User: The target is a thioredoxin family protein from Neolewinella, possibly just one domain of it: MSHLSEHKSLSDSSLNLWLNQSDQQLVLVVFKADWAGGVAILKGFIDKILIEMPGVQVYWVDVESNKDLSLSFGINQIPSIIMLRDHEVVDHINGILPRRKLSARMARHL

The starting binder is a nanobody: QVQLVESGGGLVQPGRSLRLSCAASGYPVHLFFMAWYRQAPGKQRELVASITALGSTNYADSVKGRFTISRDNGKNTVYLQMNSLKPEDTAVYYCNVGLGSYWGQGTQVTVSS

Computed backbone of the complex, before any changes:
């Protein structure tokens, strides 16, 4: 099987879904991997924030299963968060911010 | 699917300028990490310049102060402005999406008297 004949498409229906939703609400795309520590902590922070900020959509993306998409966004640290609003990347967070700082960053783009 | 088409290469004298263009189809270029690479004959491909979705740029030391990466979201195009060209800039220049995921076909730049 030729690797060159199986190029991964960036027109993935998930990305189109996220962009379309971002017209109506803030979308977080959170990049994770089994080998990266801190994912459970970040999930706990996000779960608590969403209680107070229910109009946010969150998608968890495993980088090992989504290498081309992760690389296209320039993800080189795990976990990382891409925030989408109005078809734009409006923020990119490498690693884990304290919950209150993460909440403040999210609130800027509601 | 993403397609990238480079243009703007050519033969120029040392000290002159060229502007390379990378026209993309598919997703908007402003969402992604975009880069220019170059490859001279017999050498490995090397990073020249990059730009993030948020607009942060980075340059190889050999081109700092001479080259500028930019993008025009309305034209879905990334540019490389190359000033004060030197013979050692002779290479095929490639546009790239995300840390190596998608490549254009390349455009030749030759700097020679």
């Amino acid at each position: 099987m030729s690797h060159l004949s199986e190029h991964k498409s960036l027109s993935d229906s998930s990305l189109n879904l996220w962009l379309n939703q971002s017209d109506q609400q803030l979308v977080l795309v959170v990049f994770k991997a089994d080998w990266a520590g801190g994912v459970a902590i970040l999930k706990g922070f996000i779960d608590k924030i969403l209680i107070e900020m229910p109009g946010v959509q969150v998608y968890w993306v495993d980088v090992e299963s989504n290498k081309d998409l992760s690389l296209s966004f320039g993800i080189n640290q795990i976990p990382s968060i891409i925030m989408l609003r109005d078809h734009e990347v409006v923020d990119h967070i490498n690693g884990i911010l304290p919950r209150r700082k993460l909440s403040a960053r999210m609130a800027r783009h509601l | 699917q993403v397609q990238l088409v480079e243009s703007g290469g050519g033969l120029v004298q040392p000290g002159r300028s060229l502007r390379l263009s990378c026209a993309a189809s598919g997703y908007p270029v402003h969402l992604f990490f975009m880069a220019w690479y170059r490859q001279a004959p017999g050498k490995q491909r090397e990073l020249v310049a990059s730009i993030t979705a948020l607009g942060s740029t980075n340059y190889a030391d050999s081109v700092k102060g001479r080259f500028t990466i930019s993008r025009d979201n309305g034209k879905n195009t990334v540019y490389l402005q190359m000033n004060s060209l030197k013979p050692e800039d002779t290479a095929v220049y490639y546009c790239n999406v995300g840390l190596g995921s998608y490549w254009g076909q390349g455009t030749q730049v030759t700097v020679s008297s």

Where do they meet?

Expert: The site spans the target's helical residues L15, L19, D68, L69 and L71 to F73, a strand from E88 to H92, and nearby loops. Numbering runs sequentially along each chain, without an antibody scheme. All structures and outcomes here come from computation rather than experiment.

In the binder's CDR1, Y27, L31 and F32 rest on largely hydrophobic surface, H30 hydrogen-bonds to the backbone of target H87, and F33 makes a backbone-to-backbone hydrogen bond with target S72. CDR2 lies against the strand through A53 and L54. In CDR3, L99 meets target L71 and G74, while Y102 reaches target K8 and L10.

User: Each step changes the baseline, the best binder so far. What does V97->G do?

Expert: Predicted affinity falls sharply. This CDR3 valine only grazes target S72, yet without it no reliable binding pose emerges. So light a contact doesn't explain the loss, though the valine may help shape the loop.

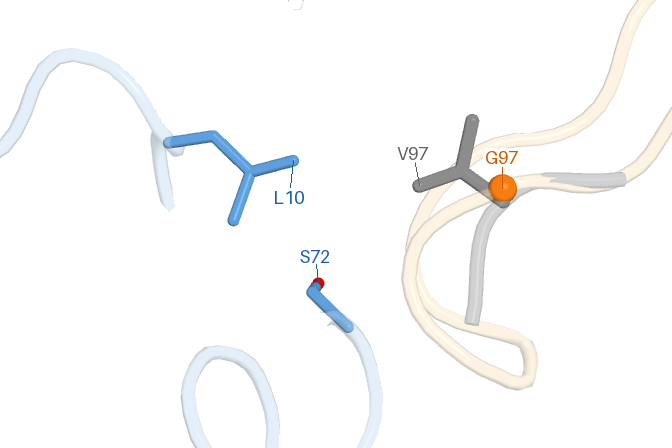
Binder V97->G, overlaid on the baseline pose near target L10 and S72, with the old side chain gray, the new one orange and target residues blue. Only one of the repeated predictions is pictured each time, with dashes for its possible hydrogen bonds; only those that persist from model to model count as bonds in the text.

User: What about L31->M?

Expert: It is predicted to be strongly deleterious. The binder's leucine nestles against target L19, E88 and V89, whereas the methionine variant has no dependable placement. A longer, more flexible chain may fill that space less well.

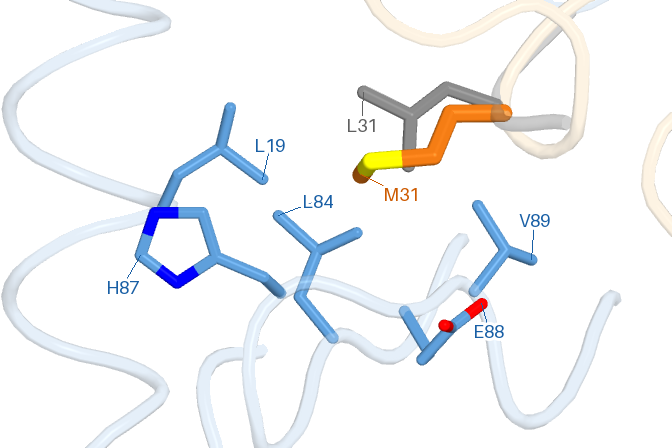
Binder L31->M, overlaid on the baseline pose near target L19, E88 and V89.

User: And F32->S?

Expert: Predicted binding is weaker. The binder's ring covers target L15, S72 and F73, and with serine the pose becomes uncertain. A small polar group probably leaves this greasy patch poorly covered.

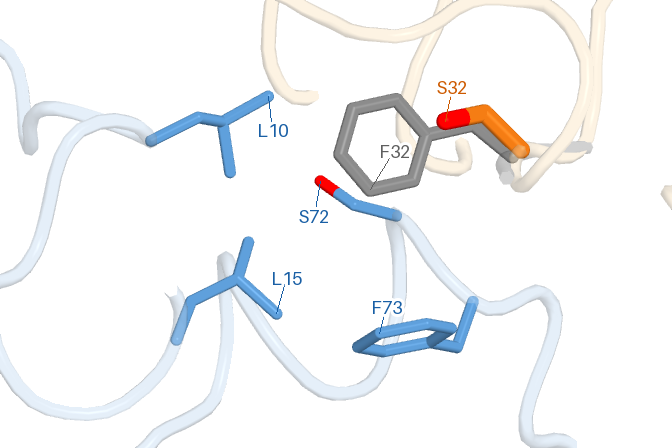
Binder F32->S, overlaid on the baseline pose near target L15, S72 and F73.

User: How does G98->D fare?

Expert: It underperforms badly in silico. The CDR3 glycine brushes target L71 and S72, and the aspartate variant finds no convincing pose. There may be little room for a side chain, and target D68 could also repel the charge.

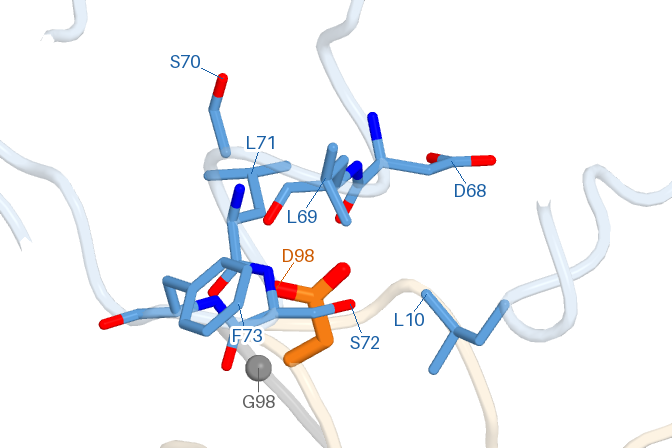
Binder G98->D, overlaid on the baseline pose near target D68, L71 and S72.

User: What happens with F32->I?

Expert: This swap is expected to reduce affinity greatly. Isoleucine is hydrophobic too, but no trustworthy pose replaces the one with the ring against target L15, S72 and F73. That suggests the patch needs size or flatness as well.

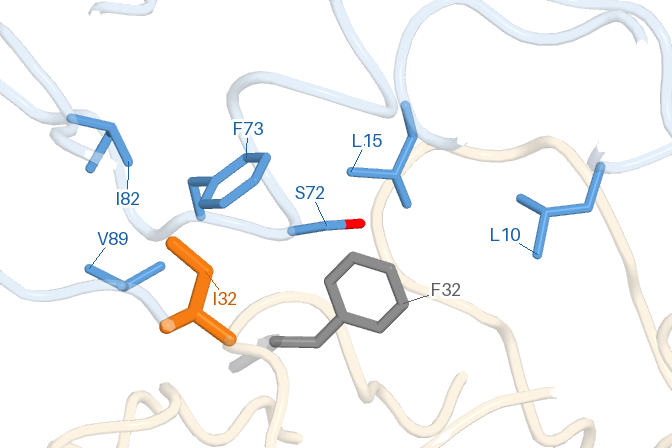
Binder F32->I near target L15, S72 and F73.

User: And L99->F, in CDR3?

Expert: Predicted affinity drops steeply. The binder's leucine lies on target L71 and G74, while the phenylalanine variant cannot be placed reliably. A rigid ring may be too bulky so close to the target's backbone.

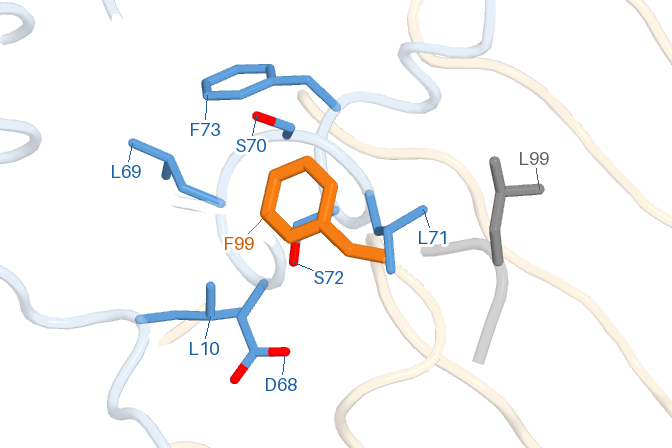
Binder L99->F, overlaid on the baseline pose near target L71, S72 and F73.

User: What does L31->S do?

Expert: Predicted binding is much weaker, and the pose is unresolved. Serine is short and polar, so it presumably cannot replace the binder leucine's packing against target L19, E88 and V89.

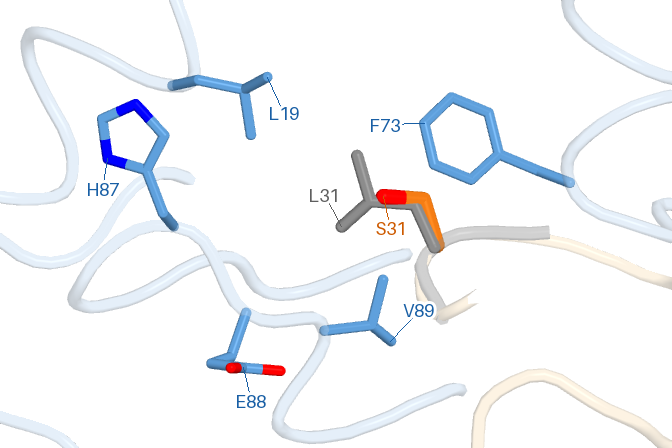
Binder L31->S, overlaid on the baseline pose near target L19, E88 and V89.

User: How about N58->D?

Expert: It is predicted to be beneficial, and becomes the new baseline. Neither asparagine nor aspartate at this CDR2 position keeps a lasting contact with the target. The swap adds negative charge with little change in shape, but the contacts don't explain the gain.

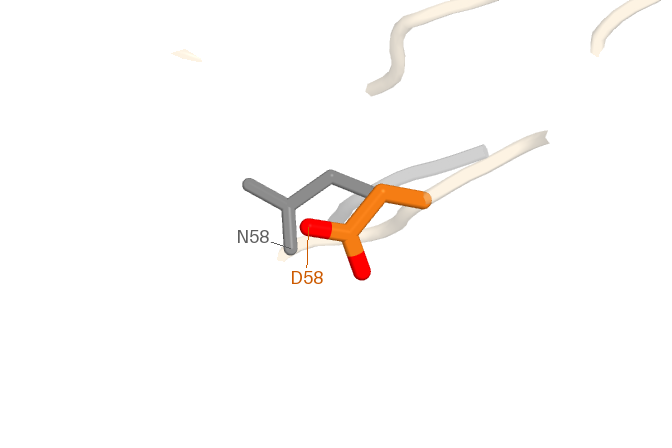
Binder N58->D, with no target residue close enough to draw.

User: With D58 in the binder, what does G26->S do?

Expert: The swap is predicted to be neutral, so the baseline stays. The CDR1 glycine skims target S11, and serine has no persistent partner. That marginal contact seems to matter little.

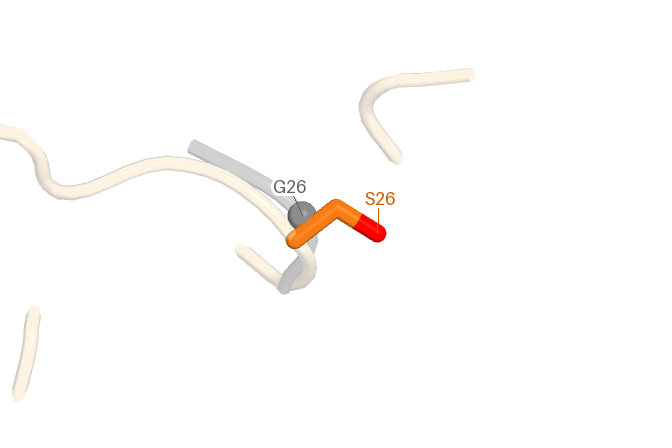
Binder G26->S, with no target residue close enough to draw.

User: And G98->T?

Expert: It is expected to reduce affinity markedly. The binder's glycine sits lightly against target L71 and S72, and threonine leaves the pose in doubt. Since charged and uncharged replacements both lose, tight space or a need for glycine's backbone freedom seems likelier than charge alone.

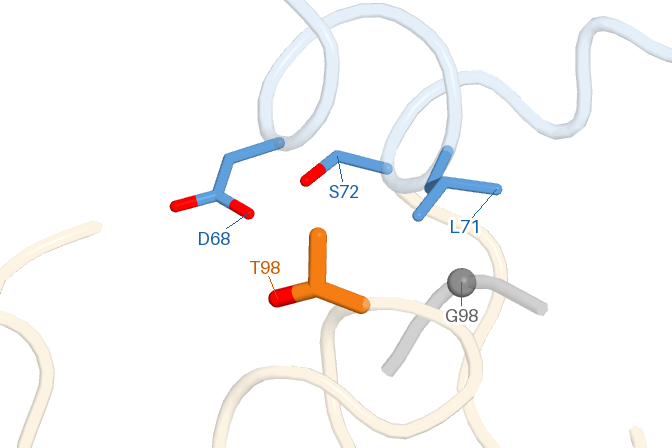
Binder G98->T near target D68, L71 and S72.

User: What about L31->F?

Expert: It underperforms by a wide margin in silico. In this baseline the binder's leucine touches target L19 and E88, and the ring yields no credible pose. The spot appears to select for leucine's shape as well as its hydrophobicity.

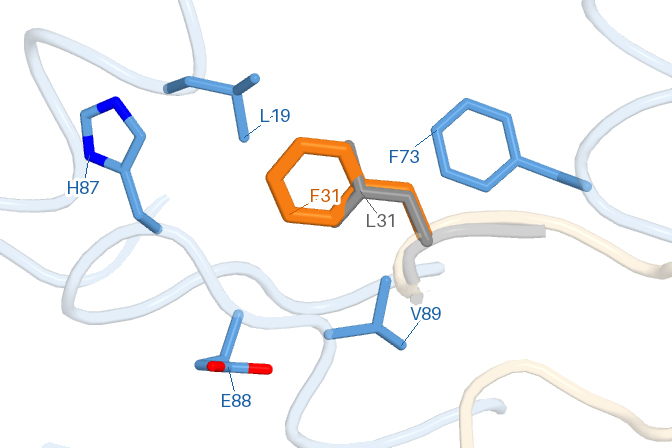
Binder L31->F near target L19, E88 and V89.

User: How does S101->E turn out?

Expert: It is predicted to be highly deleterious. The CDR3 serine makes glancing contact with target D68, L71 and S72, and the glutamate variant has no settled pose. A negative charge beside an aspartate and a leucine is plausibly a poor match for both.

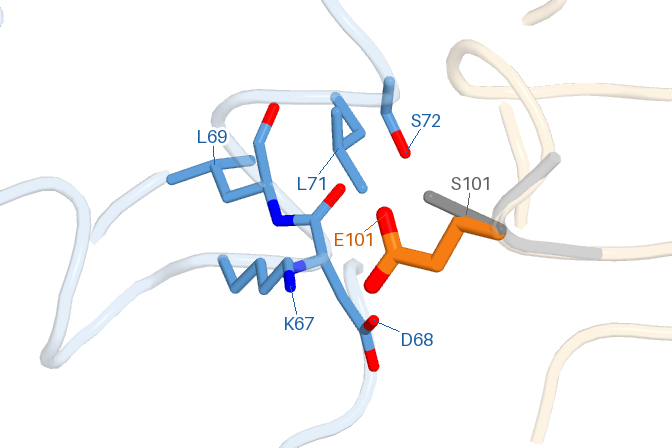
Binder S101->E, overlaid on the baseline pose near target D68, L71 and S72.

User: And Y27->K?

Expert: Predicted affinity is about unchanged, and the swap is not kept. The binder's tyrosine leans on target L10, whereas lysine forms a salt bridge with target D12. The ion pair may roughly make up for the lost packing.

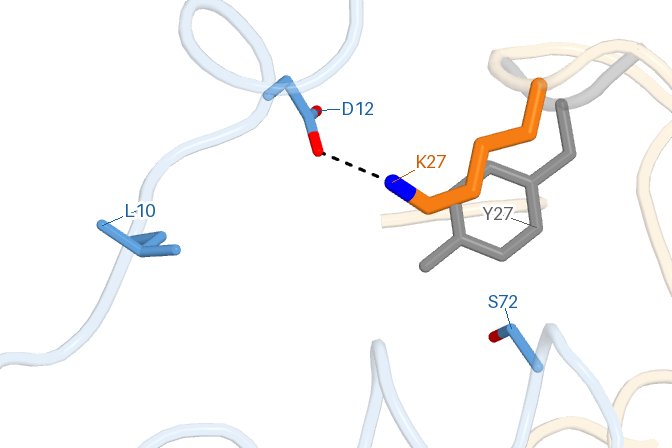
Binder Y27->K near target L10, D12 and S72.

User: What does S101->V do?

Expert: Predicted affinity rises, and the valine joins D58 in the baseline. Where the binder's serine only grazes the target, valine packs against its D68 and L71. Binder L31 also regains contact with target V89, although binder Y102 loses a hydrogen bond to target D68. A compact nonpolar group likely suits this helix surface better than serine or glutamate.

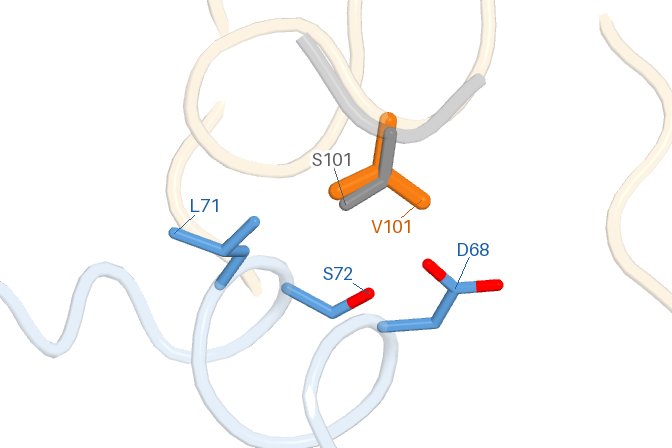
Binder S101->V near target D68, L71 and S72.

User: How does F32->I fare on this baseline?

Expert: Once more, predicted binding is far weaker. The binder's ring now packs only against target S72, yet isoleucine still gives no reliable pose. The ring may also help organize CDR1.

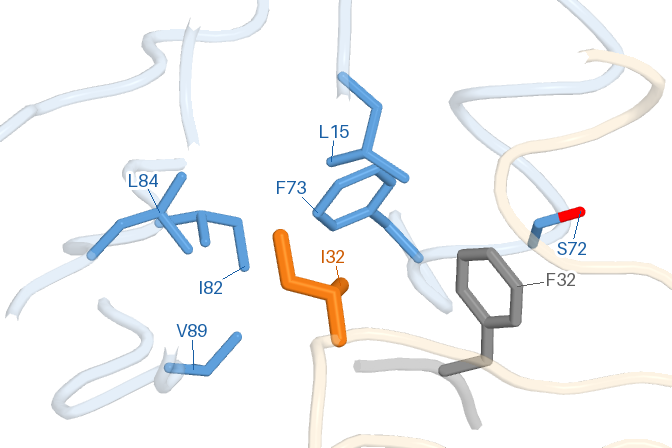
Binder F32->I near target L15, S72 and F73.

User: What about A53->I?

Expert: It underperforms in silico. The CDR2 alanine touches target V89, while isoleucine reaches F73, I82 and H92 as well, and binder L54 gains H92. However, binder L31 loses target E88 and V89, and binder L99 loses target L71. The extra bulk seems to shift the nanobody away from more valuable contacts.

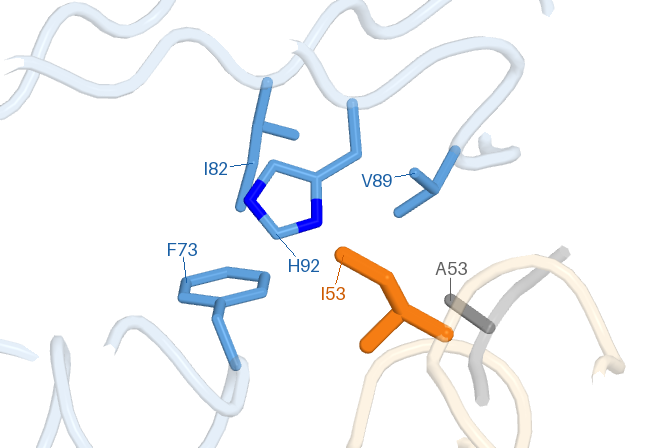
Binder A53->I near target F73, I82, V89 and H92.

User: And L31->M on this baseline?

Expert: Predicted affinity falls, though less steeply than before. This time the binder's methionine has a defined position, keeping target L19 and V89 and trading E88 for F73. Leucine's branched shape still appears to fit better.

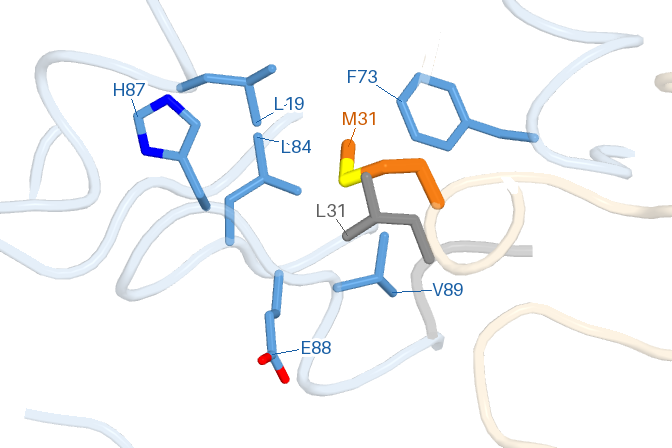
Binder L31->M near target L19, F73, E88 and V89.

User: What happens with H30->L?

Expert: The swap is predicted to be deleterious. The binder's leucine preserves the packing against target E88, but its side chain cannot make histidine's hydrogen bond to the backbone of target H87. Losing that bond is the likely cost.

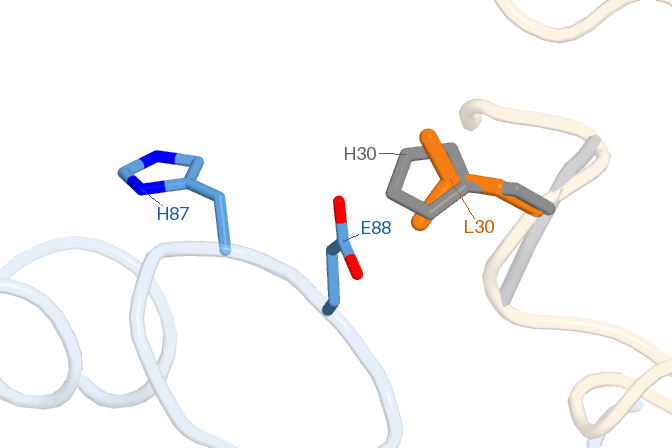
Binder H30->L near target H87 and E88.

User: How does V97->G fare on this baseline?

Expert: It is expected to enhance affinity greatly, and is kept. The valine's faint touch on target S72 disappears and glycine has no stable contact, but other binder residues settle in. Y27 meets target S72, F32 reaches target L69, and L99 forms a backbone-to-backbone hydrogen bond with target L71, while F33 loses target G74.

Removing the side chain may let the loops sit closer. The same swap loses heavily in the starting binder, so the benefit apparently depends on D58, V101 or both, and these steps don't tell which.

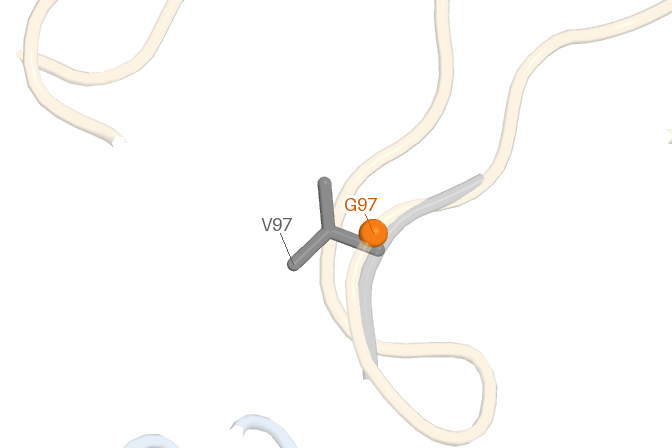
Binder V97->G, with the old binder overlaid on the new pose and no target residue close enough to draw.

User: Which design is best overall?

Expert: The binder carrying N58->D, S101->V and V97->G far outperforms the start in silico, and its interface is modelled with confidence: QVQLVESGGGLVQPGRSLRLSCAASGYPVHLFFMAWYRQAPGKQRELVASITALGSTDYADSVKGRFTISRDNGKNTVYLQMNSLKPEDTAVYYCNGGLGVYWGQGTQVTVSS

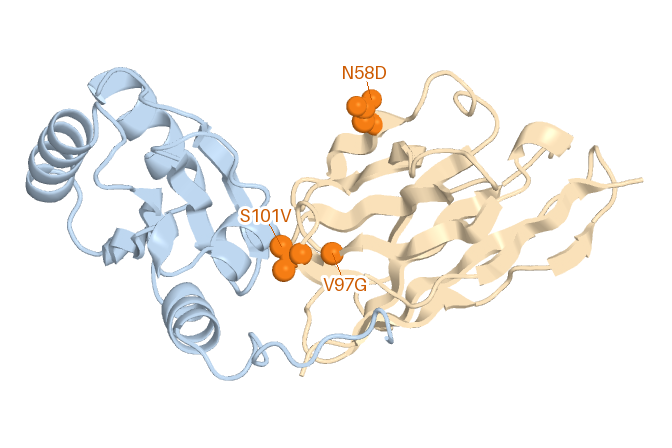
The final complex, with the target pale blue, the binder pale orange and side chains that differ from the start as orange spheres.

User: So what does this target want from a binder?

Expert: The predictions favor a closely fitted hydrophobic center in CDR1, with leucine at binder position 31 against target L15, L19, E88 and V89, and phenylalanine at 32 against target L15, L69, S72 and F73. Beside them, H30 supplies a hydrogen bond to the target's backbone. Along the target's strand, a small residue at binder position 53 is favored. Binder L54 and F33 also make contacts, but neither is varied here.

In CDR3, the predictions favor glycine at 98, leucine at 99 and a compact nonpolar residue at 101, facing the target helix around L71. Glycine at 97 is favored only in the binder that already has D58 and V101, and D58 helps without a steady contact. Binder positions 26 and 27 tolerate the swaps tried.

The changes they argue against are replacing L31 or F32, even with other hydrophobic residues, removing the hydrogen bond from H30, adding bulk at 53, 98 or 99, and placing negative charge near target D68.